The target is a putative pterin-4-alpha-carbinolamine dehydratase from Bacteria, and the chain shown may be one domain of it. Enzymes of this family help recycle a pterin cofactor.

Target sequence: MSPLSFQELESELKQLNGWTIENGKLHRAYQFPSFVEAFGFMSSLALVSEALGHHPEWFNVYNRVTIDLTTHDAGGITSKDIEWARKANQLEQFP

The binder is a nanobody of 125 residues, numbered sequentially along the chain shown.

Starting binder sequence: QVQLQESGGGLVQAGGSLRLSCAASGRSFSDYDMGWFRQAPGKEREFVATIFRSGLIKYYTDSVKGRFTISRDNAKNTVYLQMNSLKPDDTAVYYCAAIREIKHEPLEESEVEYWGQGTQVTVSS

Folding the sequences together gives this model.
Amino acid sequence: MSPLSFQELESELKQLNGWTIENGKLHRAYQFPSFVEAFGFMSSLALVSEALGHHPEWFNVYNRVTIDLTTHDAGGITSKDIEWARKANQLEQFP
Amino acid sequence: QVQLQESGGGLVQAGGSLRLSCAASGRSFSDYDMGWFRQAPGKEREFVATIFRSGLIKYYTDSVKGRFTISRDNAKNTVYLQMNSLKPDDTAVYYCAAIREIKHEPLEESEVEYWGQGTQVTVSS
């Protein structure tokens, strides 16, 4: 699987509200009203991660979650990263 | 022709913050990727950060990651560099750069189409 080109990434990001690319990784930071909501979000995405066979680099402190996505085997951002981010946005829309 | 004018430089103590602005005039700002370079006395000008025209793709040199944030406002034809946790090693003249299309990481000086005049940032210990 090949990494997306800069043009492809620009196009995908237009459809991917809230996500940016920071130093070659697909990036988003979330802030929730509470730790429980932050942890619940991560728990739901753990199930998504297993279903997709693709897992984020992420970090949680209290009510904040930061997420970075890359496909290490490909050396960049692939459609797997985009699909994961899309699922995260869908979960946000239907909490 | 695109003309670039930096502002927001000055003297600040180590650990402090500054926000640089670069106002663009002339041709459409939204057609350009933008960047910041810096040049310390006696050194070559070096890449600091870039931002693609969408504002969604950003790159930083390693020494500023986590401390500097590049952003842009296409409606105001302005690019910004928020500099936090400043160190004496950040002392330099900071140049705004306009690029027709970024092709390299890190951005090479030869890719820059238009340069600003520079703004001095001095970080005292």
């Amino acid at each position: 699987m090949s990494p997306l080109s800069f043009q492809e990434l620009e196009s995908e990001l237009k459809q991917l509200n809230g996500w940016t690319i920071e130093n070659g990784k697909l990036h988003r930071a979330y802030q929730f009203p509470s730790f429980v909501e932050a942890f619940g979000f991560m728990s739901s995405l753990a199930l998504v991660s297993e279903a997709l066979g693709h897992h984020p680099e992420w970090f949680n402190v209290y009510n904040r979650v930061t997420i970075d996505l890359t496909t290490h085997d490909a050396g960049g951002i692939t459609s797997k990263d985009i699909e994961w981010a899309r699922k995260a946005n869908q979960l946000e829309q239907f909490p | 022709q695109v003309q670039l004018q930096e502002s927001g430089g000055g003297l600040v103590q180590a650990g402090g913050s500054l926000r640089l602005s670069c106002a663009a005039s002339g041709r459409s700002f939204s057609d350009y990727d933008m960047g910041w370079f810096r040049q310390a006395p006696g050194k070559e000008r070096e890449f600091v950060a870039t931002i693609f025209r969408s504002g969604l793709i950003k790159y930083y040199t390693d020494s500023v990651k986590g401390r500097f944030t590049i952003s842009r406002d296409n409606a105001k034809n302005t690019v910004y560099l928020q500099m936090n946790s400043l160190k004496p090693d950040d002392t330099a003249v900071y140049y705004c750069a306009a690029i027709r299309e970024i092709k390299h990481e890190p951005l090479e000086e030869s890719e820059v189409e238009y340069w600003g005049q520079g703004t001095q940032v001095t970080v005292s210990s």

The site on the target has two faces. One is a helix that presents Phe6, Gln7, Leu9, Glu10 and Leu13, mostly greasy but with an acid in the middle. The other is a short strand, Thr20, Ile21 and Glu22, flanked by Trp19, Asn23 and Gly24 in loops. The binder meets both mainly through CDR2: Phe52, Ser54, Leu56 and Ile57 face the helix, while the backbones of Leu56 and Lys58 hydrogen-bond with the strand's backbone. Tyr59, Tyr60 and Lys65 gather around Asn23. All the structures and binding effects described here are computed predictions; nothing has been measured. "The template" means the best design so far, which at first is the starting binder.

Q: Binder Ile57, in CDR2, packs on target Glu10, Leu13 and Ile21. Would I57N leave the binder binding the target any differently from the template?

A: Yes, much more weakly, by prediction. The template stays as it is. The model gives no trustworthy placement for Asn57, so its contacts can't be read. A likely reason is polarity: asparagine brings a polar amide to a spot where the template buries a greasy side chain.

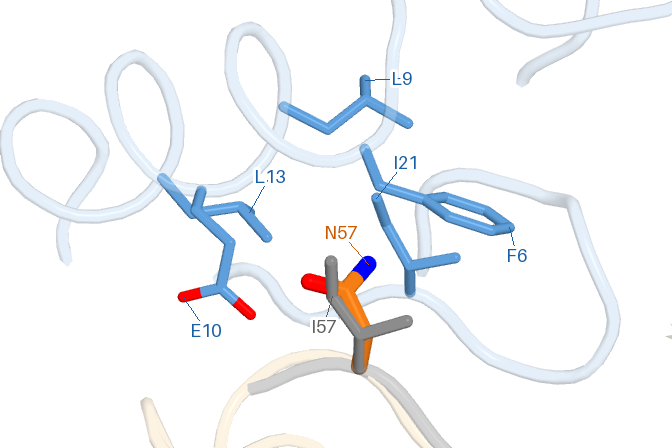
Close-up of I57N laid onto the template's pose, with the old side chain gray, the new one orange, and target residues Phe6, Leu9, Glu10, Leu13 and Ile21 blue. Throughout, dashed lines are the polar contacts of just the one model drawn; some don't hold up in repeat predictions, and the text doesn't count them.

Q: The same binder residue, Ile57, touches Glu10, Leu13 and Ile21 of the target. Can I57L be regarded as beneficial for engagement of the target?

A: No, it is predicted to be strongly detrimental, and the template is kept. Again the mutant has no reliable modelled pose. Leucine is as greasy as isoleucine and the same size, so greasiness alone doesn't satisfy this position. The side chain's shape probably matters too, since leucine branches one carbon further out.

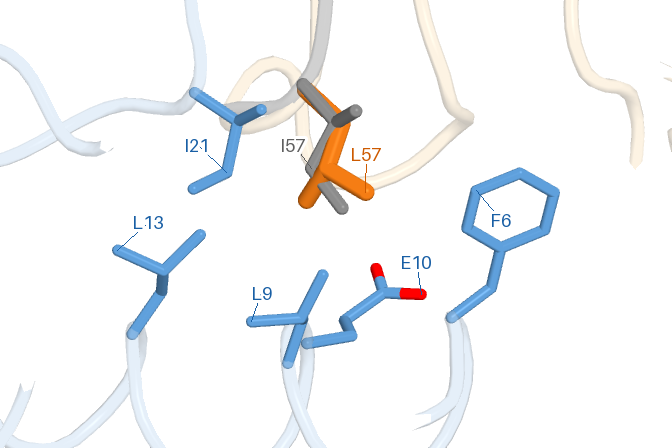
Close-up of I57L beside target residues Phe6, Leu9, Glu10, Leu13 and Ile21.

Q: Next door in CDR2, binder Leu56 packs on target Leu13, and its backbone hydrogen-bonds with the backbone of Ile21. Is the effect of L56I on affinity positive, negative, or null?

A: Negative, and by a wide margin in the prediction. The template doesn't change. The interface of this mutant can't be modelled with confidence, so the fate of the Leu13 contact is unknown. This is the reverse of the previous swap, and it also fails to preserve binding in the model. Shape is again the likely issue, as size and polarity hardly change.

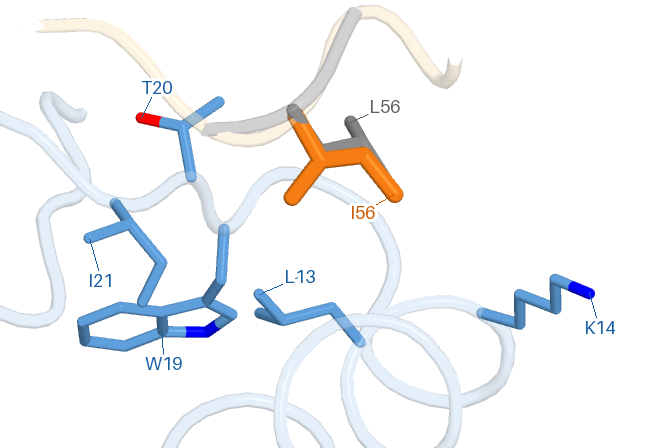
Close-up of L56I beside target residues Leu13, Lys14, Trp19, Thr20 and Ile21.

Q: Back at binder Ile57, with its packing on Glu10, Leu13 and Ile21, I'd be very thankful if you could tell me whether the I57V mutant loses or gains affinity relative to the template.

A: It loses affinity, and the predicted loss is large. The template stands. No dependable pose comes out for Val57. Valine keeps the branch next to the backbone but is one carbon shorter, so it probably fills less of the space that isoleucine occupies.

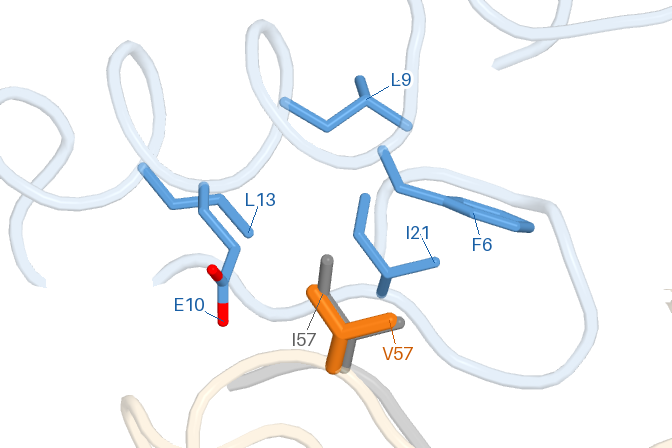
Close-up of I57V beside target residues Phe6, Leu9, Glu10, Leu13 and Ile21.

Q: Binder Tyr59, toward the end of CDR2, packs on target Asn23. Would Y59I leave the binder binding the target any differently from the template?

A: Yes, more weakly, according to the prediction, so the edit is not carried forward. The new contacts are unclear, because the modelled pose is not reliable. Isoleucine has neither the aromatic ring nor the hydroxyl of tyrosine, and it is probably a poorer partner for a polar asparagine.

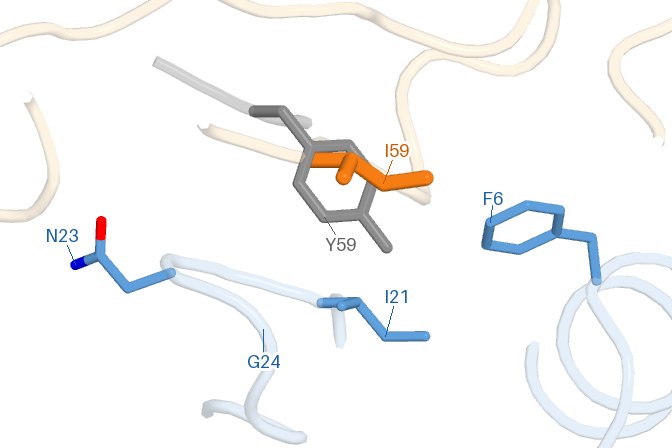
Close-up of Y59I beside target residues Phe6, Ile21, Asn23 and Gly24.

Q: Binder Ser54, in CDR2, hydrogen-bonds to target Glu10. Can S54R be regarded as beneficial for engagement of the target?

A: No, it is predicted to be detrimental, and the template remains. One might expect a positive arginine to suit a negative glutamate, but the model can't settle on a pose that shows such a pairing. Arginine is far bulkier than serine, and that size may cost more here than the opposite charge returns.

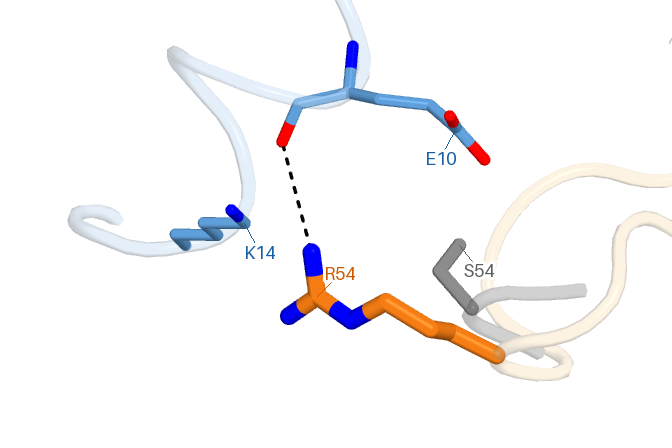
Close-up of S54R beside target residues Glu10 and Lys14.

Q: Binder His104 lies in CDR3 and has no lasting contact with the target. Is the effect of H104E on affinity positive, negative, or null?

A: Positive, with a large predicted gain. H104E is carried forward, and the template now has Glu104. The new side chain makes only a glancing contact with target Phe6. That is too little to account for a gain of this size, so the cause stays open.

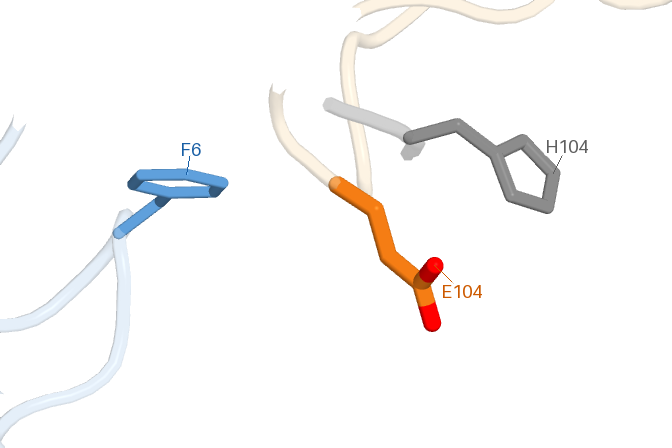
Close-up of H104E beside target residue Phe6.

Q: In the new template, binder Ile57 still packs on Glu10, Leu13 and Ile21 of the target. I'd be very thankful if you could tell me whether the I57E mutant loses or gains affinity relative to the template.

A: It loses affinity, and heavily, in the prediction. The template keeps Ile57. The mutant's pose is too uncertain to list contacts. Charge offers a simple reason: glutamate puts a negative group into a greasy spot that also borders the target's own negative Glu10.

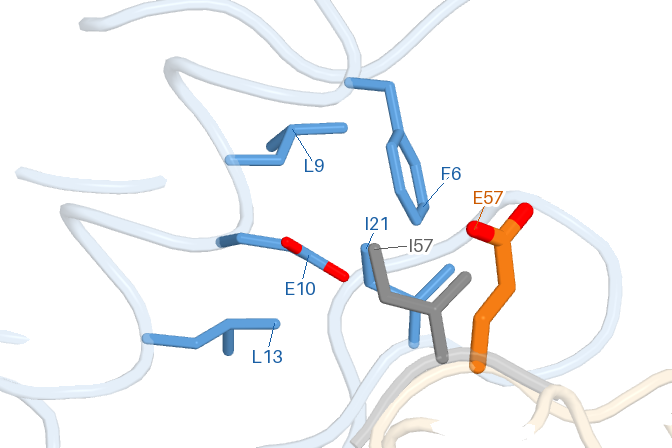
Close-up of I57E beside target residues Phe6, Leu9, Glu10, Leu13 and Ile21.

Q: Binder Ile102, in CDR3, lightly brushes target Phe6. Would I102V leave the binder binding the target any differently from the template?

A: Yes, more weakly, as modelled, and the template is unchanged. Val102 no longer keeps a steady contact with the target, and nearby Glu105 of the binder also gives up its packing on Phe6. Valine is slightly smaller, which may be enough to loosen this thin patch of CDR3 contact.

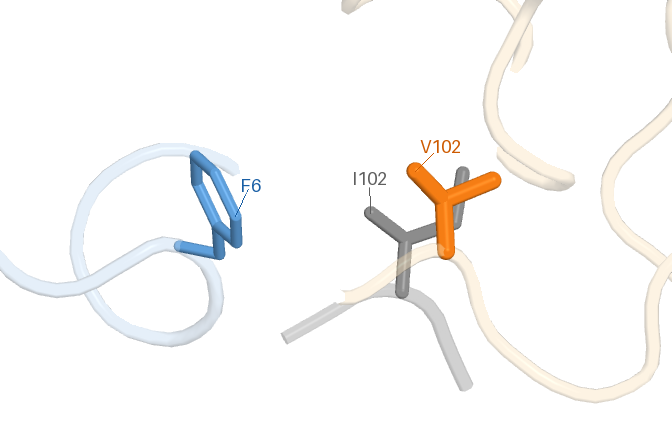
Close-up of I102V beside target residue Phe6.

Q: Binder Lys58, in CDR2, pairs through its backbone with the backbones of target Ile21 and Asn23, while its side chain has no listed contact. Can K58R be regarded as beneficial for engagement of the target?

A: Yes, it is predicted to be beneficial. K58R joins H104E in the template. The backbone pairing is intact, and the Arg58 side chain now packs on target Glu22 and forms a salt bridge with it. This opposite-charge contact is the likely source of the gain.

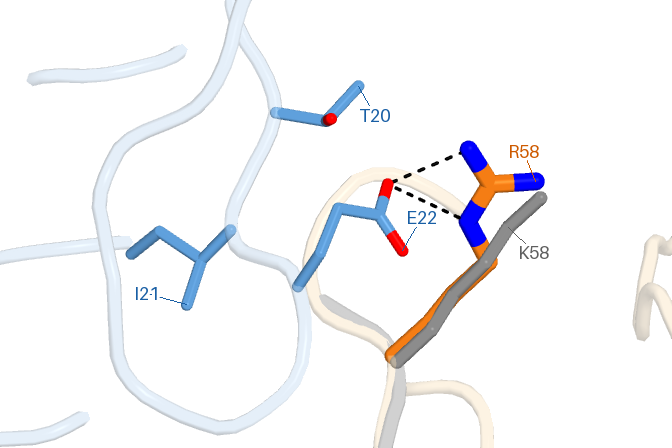
Close-up of K58R beside target residues Thr20, Ile21 and Glu22.

Q: Binder Arg58 now holds Glu22 by packing and a salt bridge, besides its backbone bonds with Ile21 and Asn23. Is the effect of R58I on affinity positive, negative, or null?

A: Negative, by prediction, so Arg58 stays. Ile58 keeps the backbone hydrogen bonds but loses both contacts with Glu22, and binder Tyr60 no longer packs on Asn23. An uncharged side chain can't form a salt bridge, which probably explains at least part of the loss.

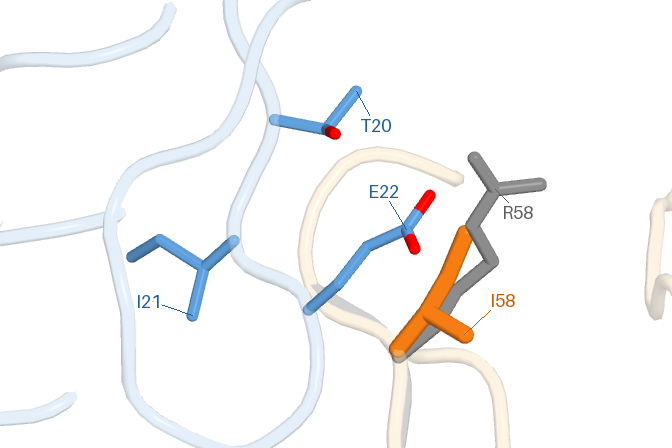
Close-up of R58I beside target residues Thr20, Ile21 and Glu22.

Q: Binder Glu105, in CDR3, packs on target Phe6. I'd be very thankful if you could tell me whether the E105Y mutant loses or gains affinity relative to the template.

A: It loses affinity in the prediction, and the template keeps Glu105. Tyr105 has no steady contact with the target. Binder Tyr59 shifts to pack on Phe6 and Gly24, yet these additions don't make up the difference. An aromatic ring might seem a natural partner for Phe6, but the bulkier tyrosine apparently doesn't settle there.

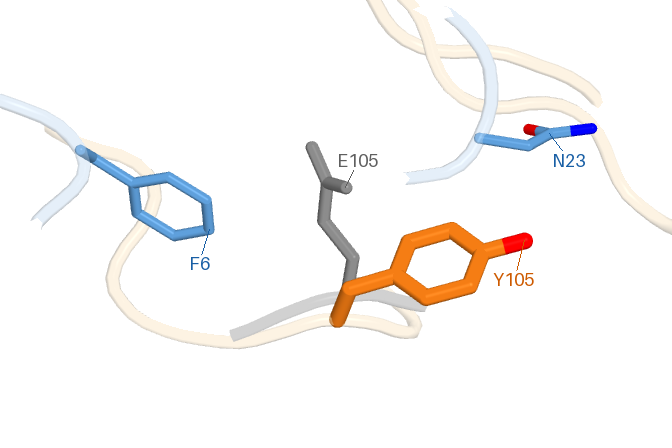
Close-up of E105Y beside target residues Phe6 and Asn23.

Q: Binder Arg53, in CDR2, makes slight contact with target Glu10. Would R53P leave the binder binding the target any differently from the template?

A: Yes, far more weakly, as computed. The template is retained. Pro53 still grazes Glu10, the backbone of Ser54 gains a hydrogen bond to Glu10, and Tyr59 packs on Gly24, but Tyr60 loses its packing on Asn23. Removing a positive charge near an acid may contribute, though the contacts alone don't explain so large a loss.

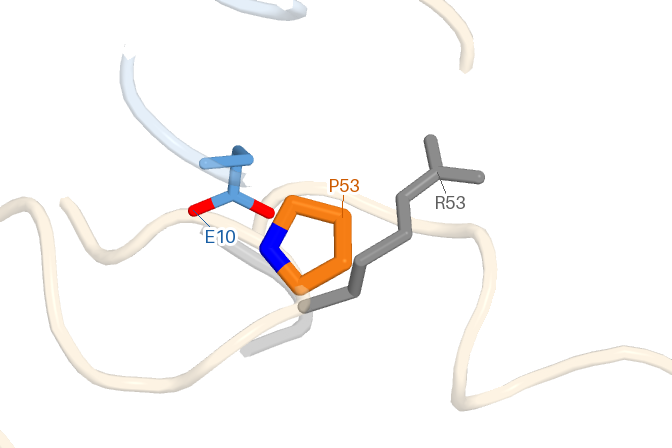
Close-up of R53P beside target residue Glu10.

Q: Binder Lys103, in CDR3, lies lightly against target Phe6. Can K103E be regarded as beneficial for engagement of the target?

A: No, it is predicted to be detrimental, and Lys103 stays in the template. Glu103 touches Phe6 as lightly as lysine did, while Tyr59 gains packing on Phe6 and Gly24. The contacts therefore don't account for the loss. It does show that the gain from a glutamate at 104 doesn't carry over to its neighbor.

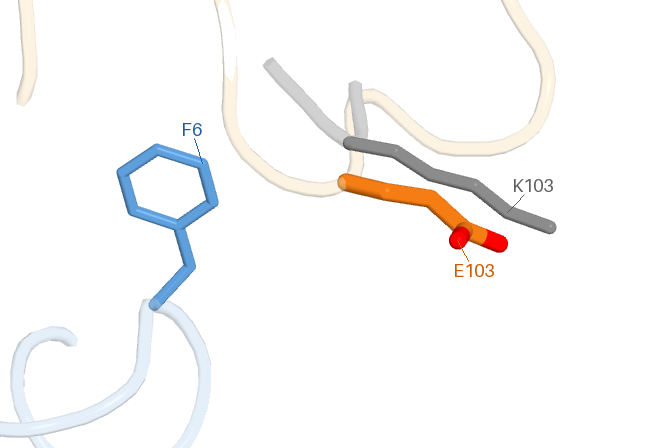
Close-up of K103E beside target residue Phe6.

Q: Binder Leu56 still packs on Leu13 of the target and shares backbone hydrogen bonding with Ile21. Is the effect of L56V on affinity positive, negative, or null?

A: Negative, with a large predicted drop, and the template keeps Leu56. The model offers no firm pose for Val56. Valine is greasy but shorter than leucine, so it probably covers Leu13 less well.

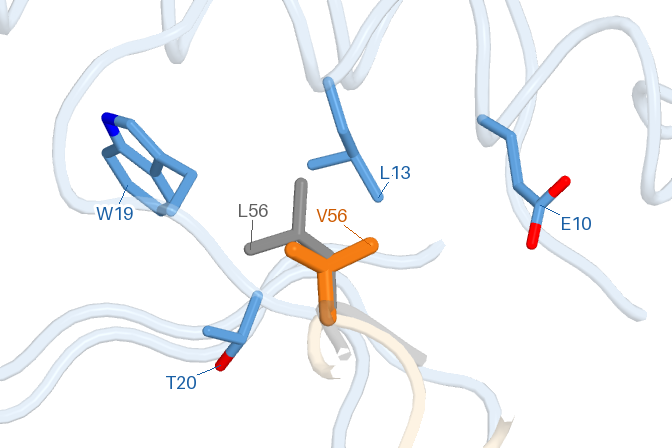
Close-up of L56V beside target residues Glu10, Leu13, Trp19 and Thr20.

Q: With the same Leu56 contacts to Leu13 and Ile21 as the starting point, I'd be very thankful if you could tell me whether the L56Y mutant loses or gains affinity relative to the template.

A: It loses affinity, and the predicted loss is large. The template holds. Tyr56 keeps the packing on Leu13 and the backbone bonding with Ile21, and it adds packing on target Lys14. However, neighboring Ile57 loses its contact with Leu13. The larger ring probably crowds that neighbor.

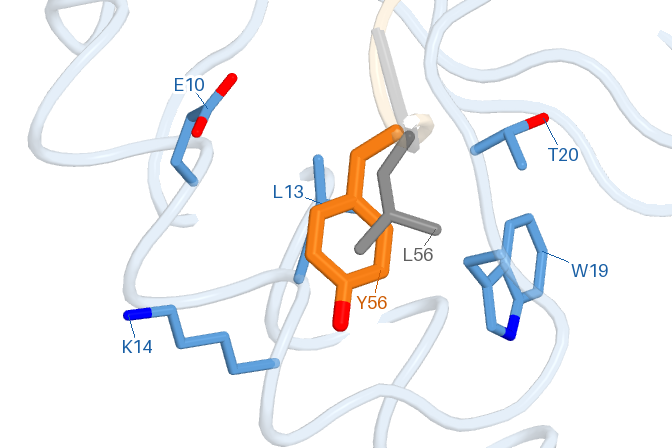
Close-up of L56Y beside target residues Glu10, Leu13, Lys14, Trp19 and Thr20.

Q: Binder Ile102, in CDR3, has only its faint contact with target Phe6. Would I102M leave the binder binding the target any differently from the template?

A: Yes, much more weakly, in the prediction, so Ile102 remains. Met102 touches Phe6 just as faintly, and Tyr59 even gains packing on Gly24. Nothing in these contacts explains the size of the loss.

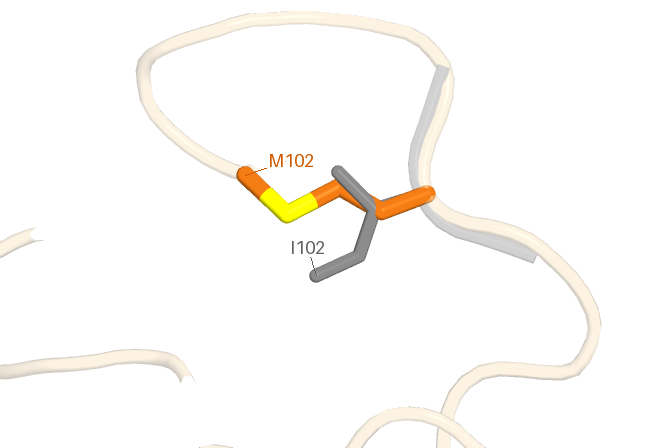
Close-up of I102M, with no target residue near enough to be drawn.

Q: Binder Leu56 packs on target Leu13 and bonds through its backbone with that of Ile21. Can L56M be regarded as beneficial for engagement of the target?

A: No, it is predicted to be strongly detrimental, and the template is kept. Met56 holds the original contacts and adds Glu10 and Lys14. Around it, Ile57 gains Phe6 but loses Glu10, and Tyr60 loses its packing on Asn23. Methionine is longer than leucine, and its reach seems to come at the neighbors' expense.

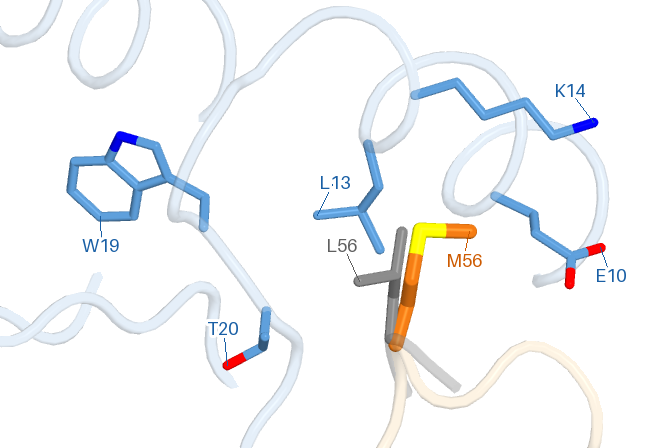
Close-up of L56M beside target residues Glu10, Leu13, Lys14, Trp19 and Thr20.

The best design overall is therefore the starting binder with H104E + K58R, predicted to bind far more strongly than the start.

Final binder sequence: QVQLQESGGGLVQAGGSLRLSCAASGRSFSDYDMGWFRQAPGKEREFVATIFRSGLIRYYTDSVKGRFTISRDNAKNTVYLQMNSLKPDDTAVYYCAAIREIKEEPLEESEVEYWGQGTQVTVSS

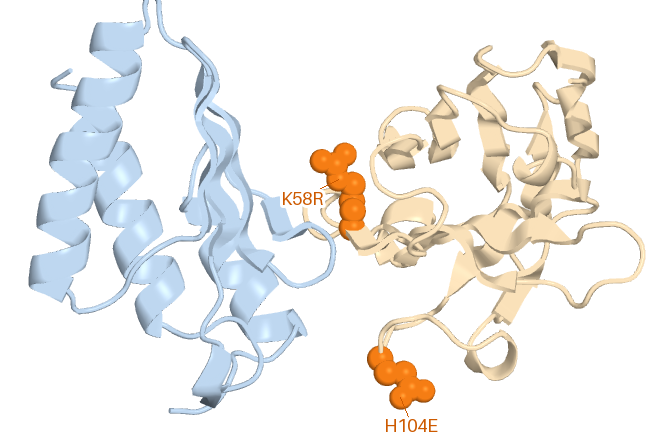
The whole final complex, with the target pale blue, the binder pale orange, and the side chains of H104E and K58R as orange spheres.

What does this target want from a binder? The predictions favor a CDR2 that pairs with the strand at Ile21 and Asn23 through its backbone while pressing greasy side chains against the helix. Position 56 favors leucine: isoleucine, valine, tyrosine and methionine all fare far worse, even when the larger two reach more of the target. Position 57 favors isoleucine over leucine, valine, asparagine and glutamate, so both greasiness and exact shape appear to count. Extra contacts are no guarantee of a better design if neighbors lose theirs.

Position 58 favors a positive side chain that can reach Glu22, with arginine ahead of lysine and isoleucine behind arginine. Near Glu10, the predictions favor keeping the small, polar Ser54 and the positive Arg53; the one replacement tried at each is worse. Tyr59 is preferred to isoleucine beside Asn23.

In CDR3, glutamate is favored at 104 over histidine, for reasons the contacts don't reveal. Ile102, Lys103 and Glu105 are best left alone on present evidence, though only one or two replacements have been tried at each. Above all, the predictions advise against polar or charged groups at 57, and against resizing or reshaping the side chains at 56 and 57.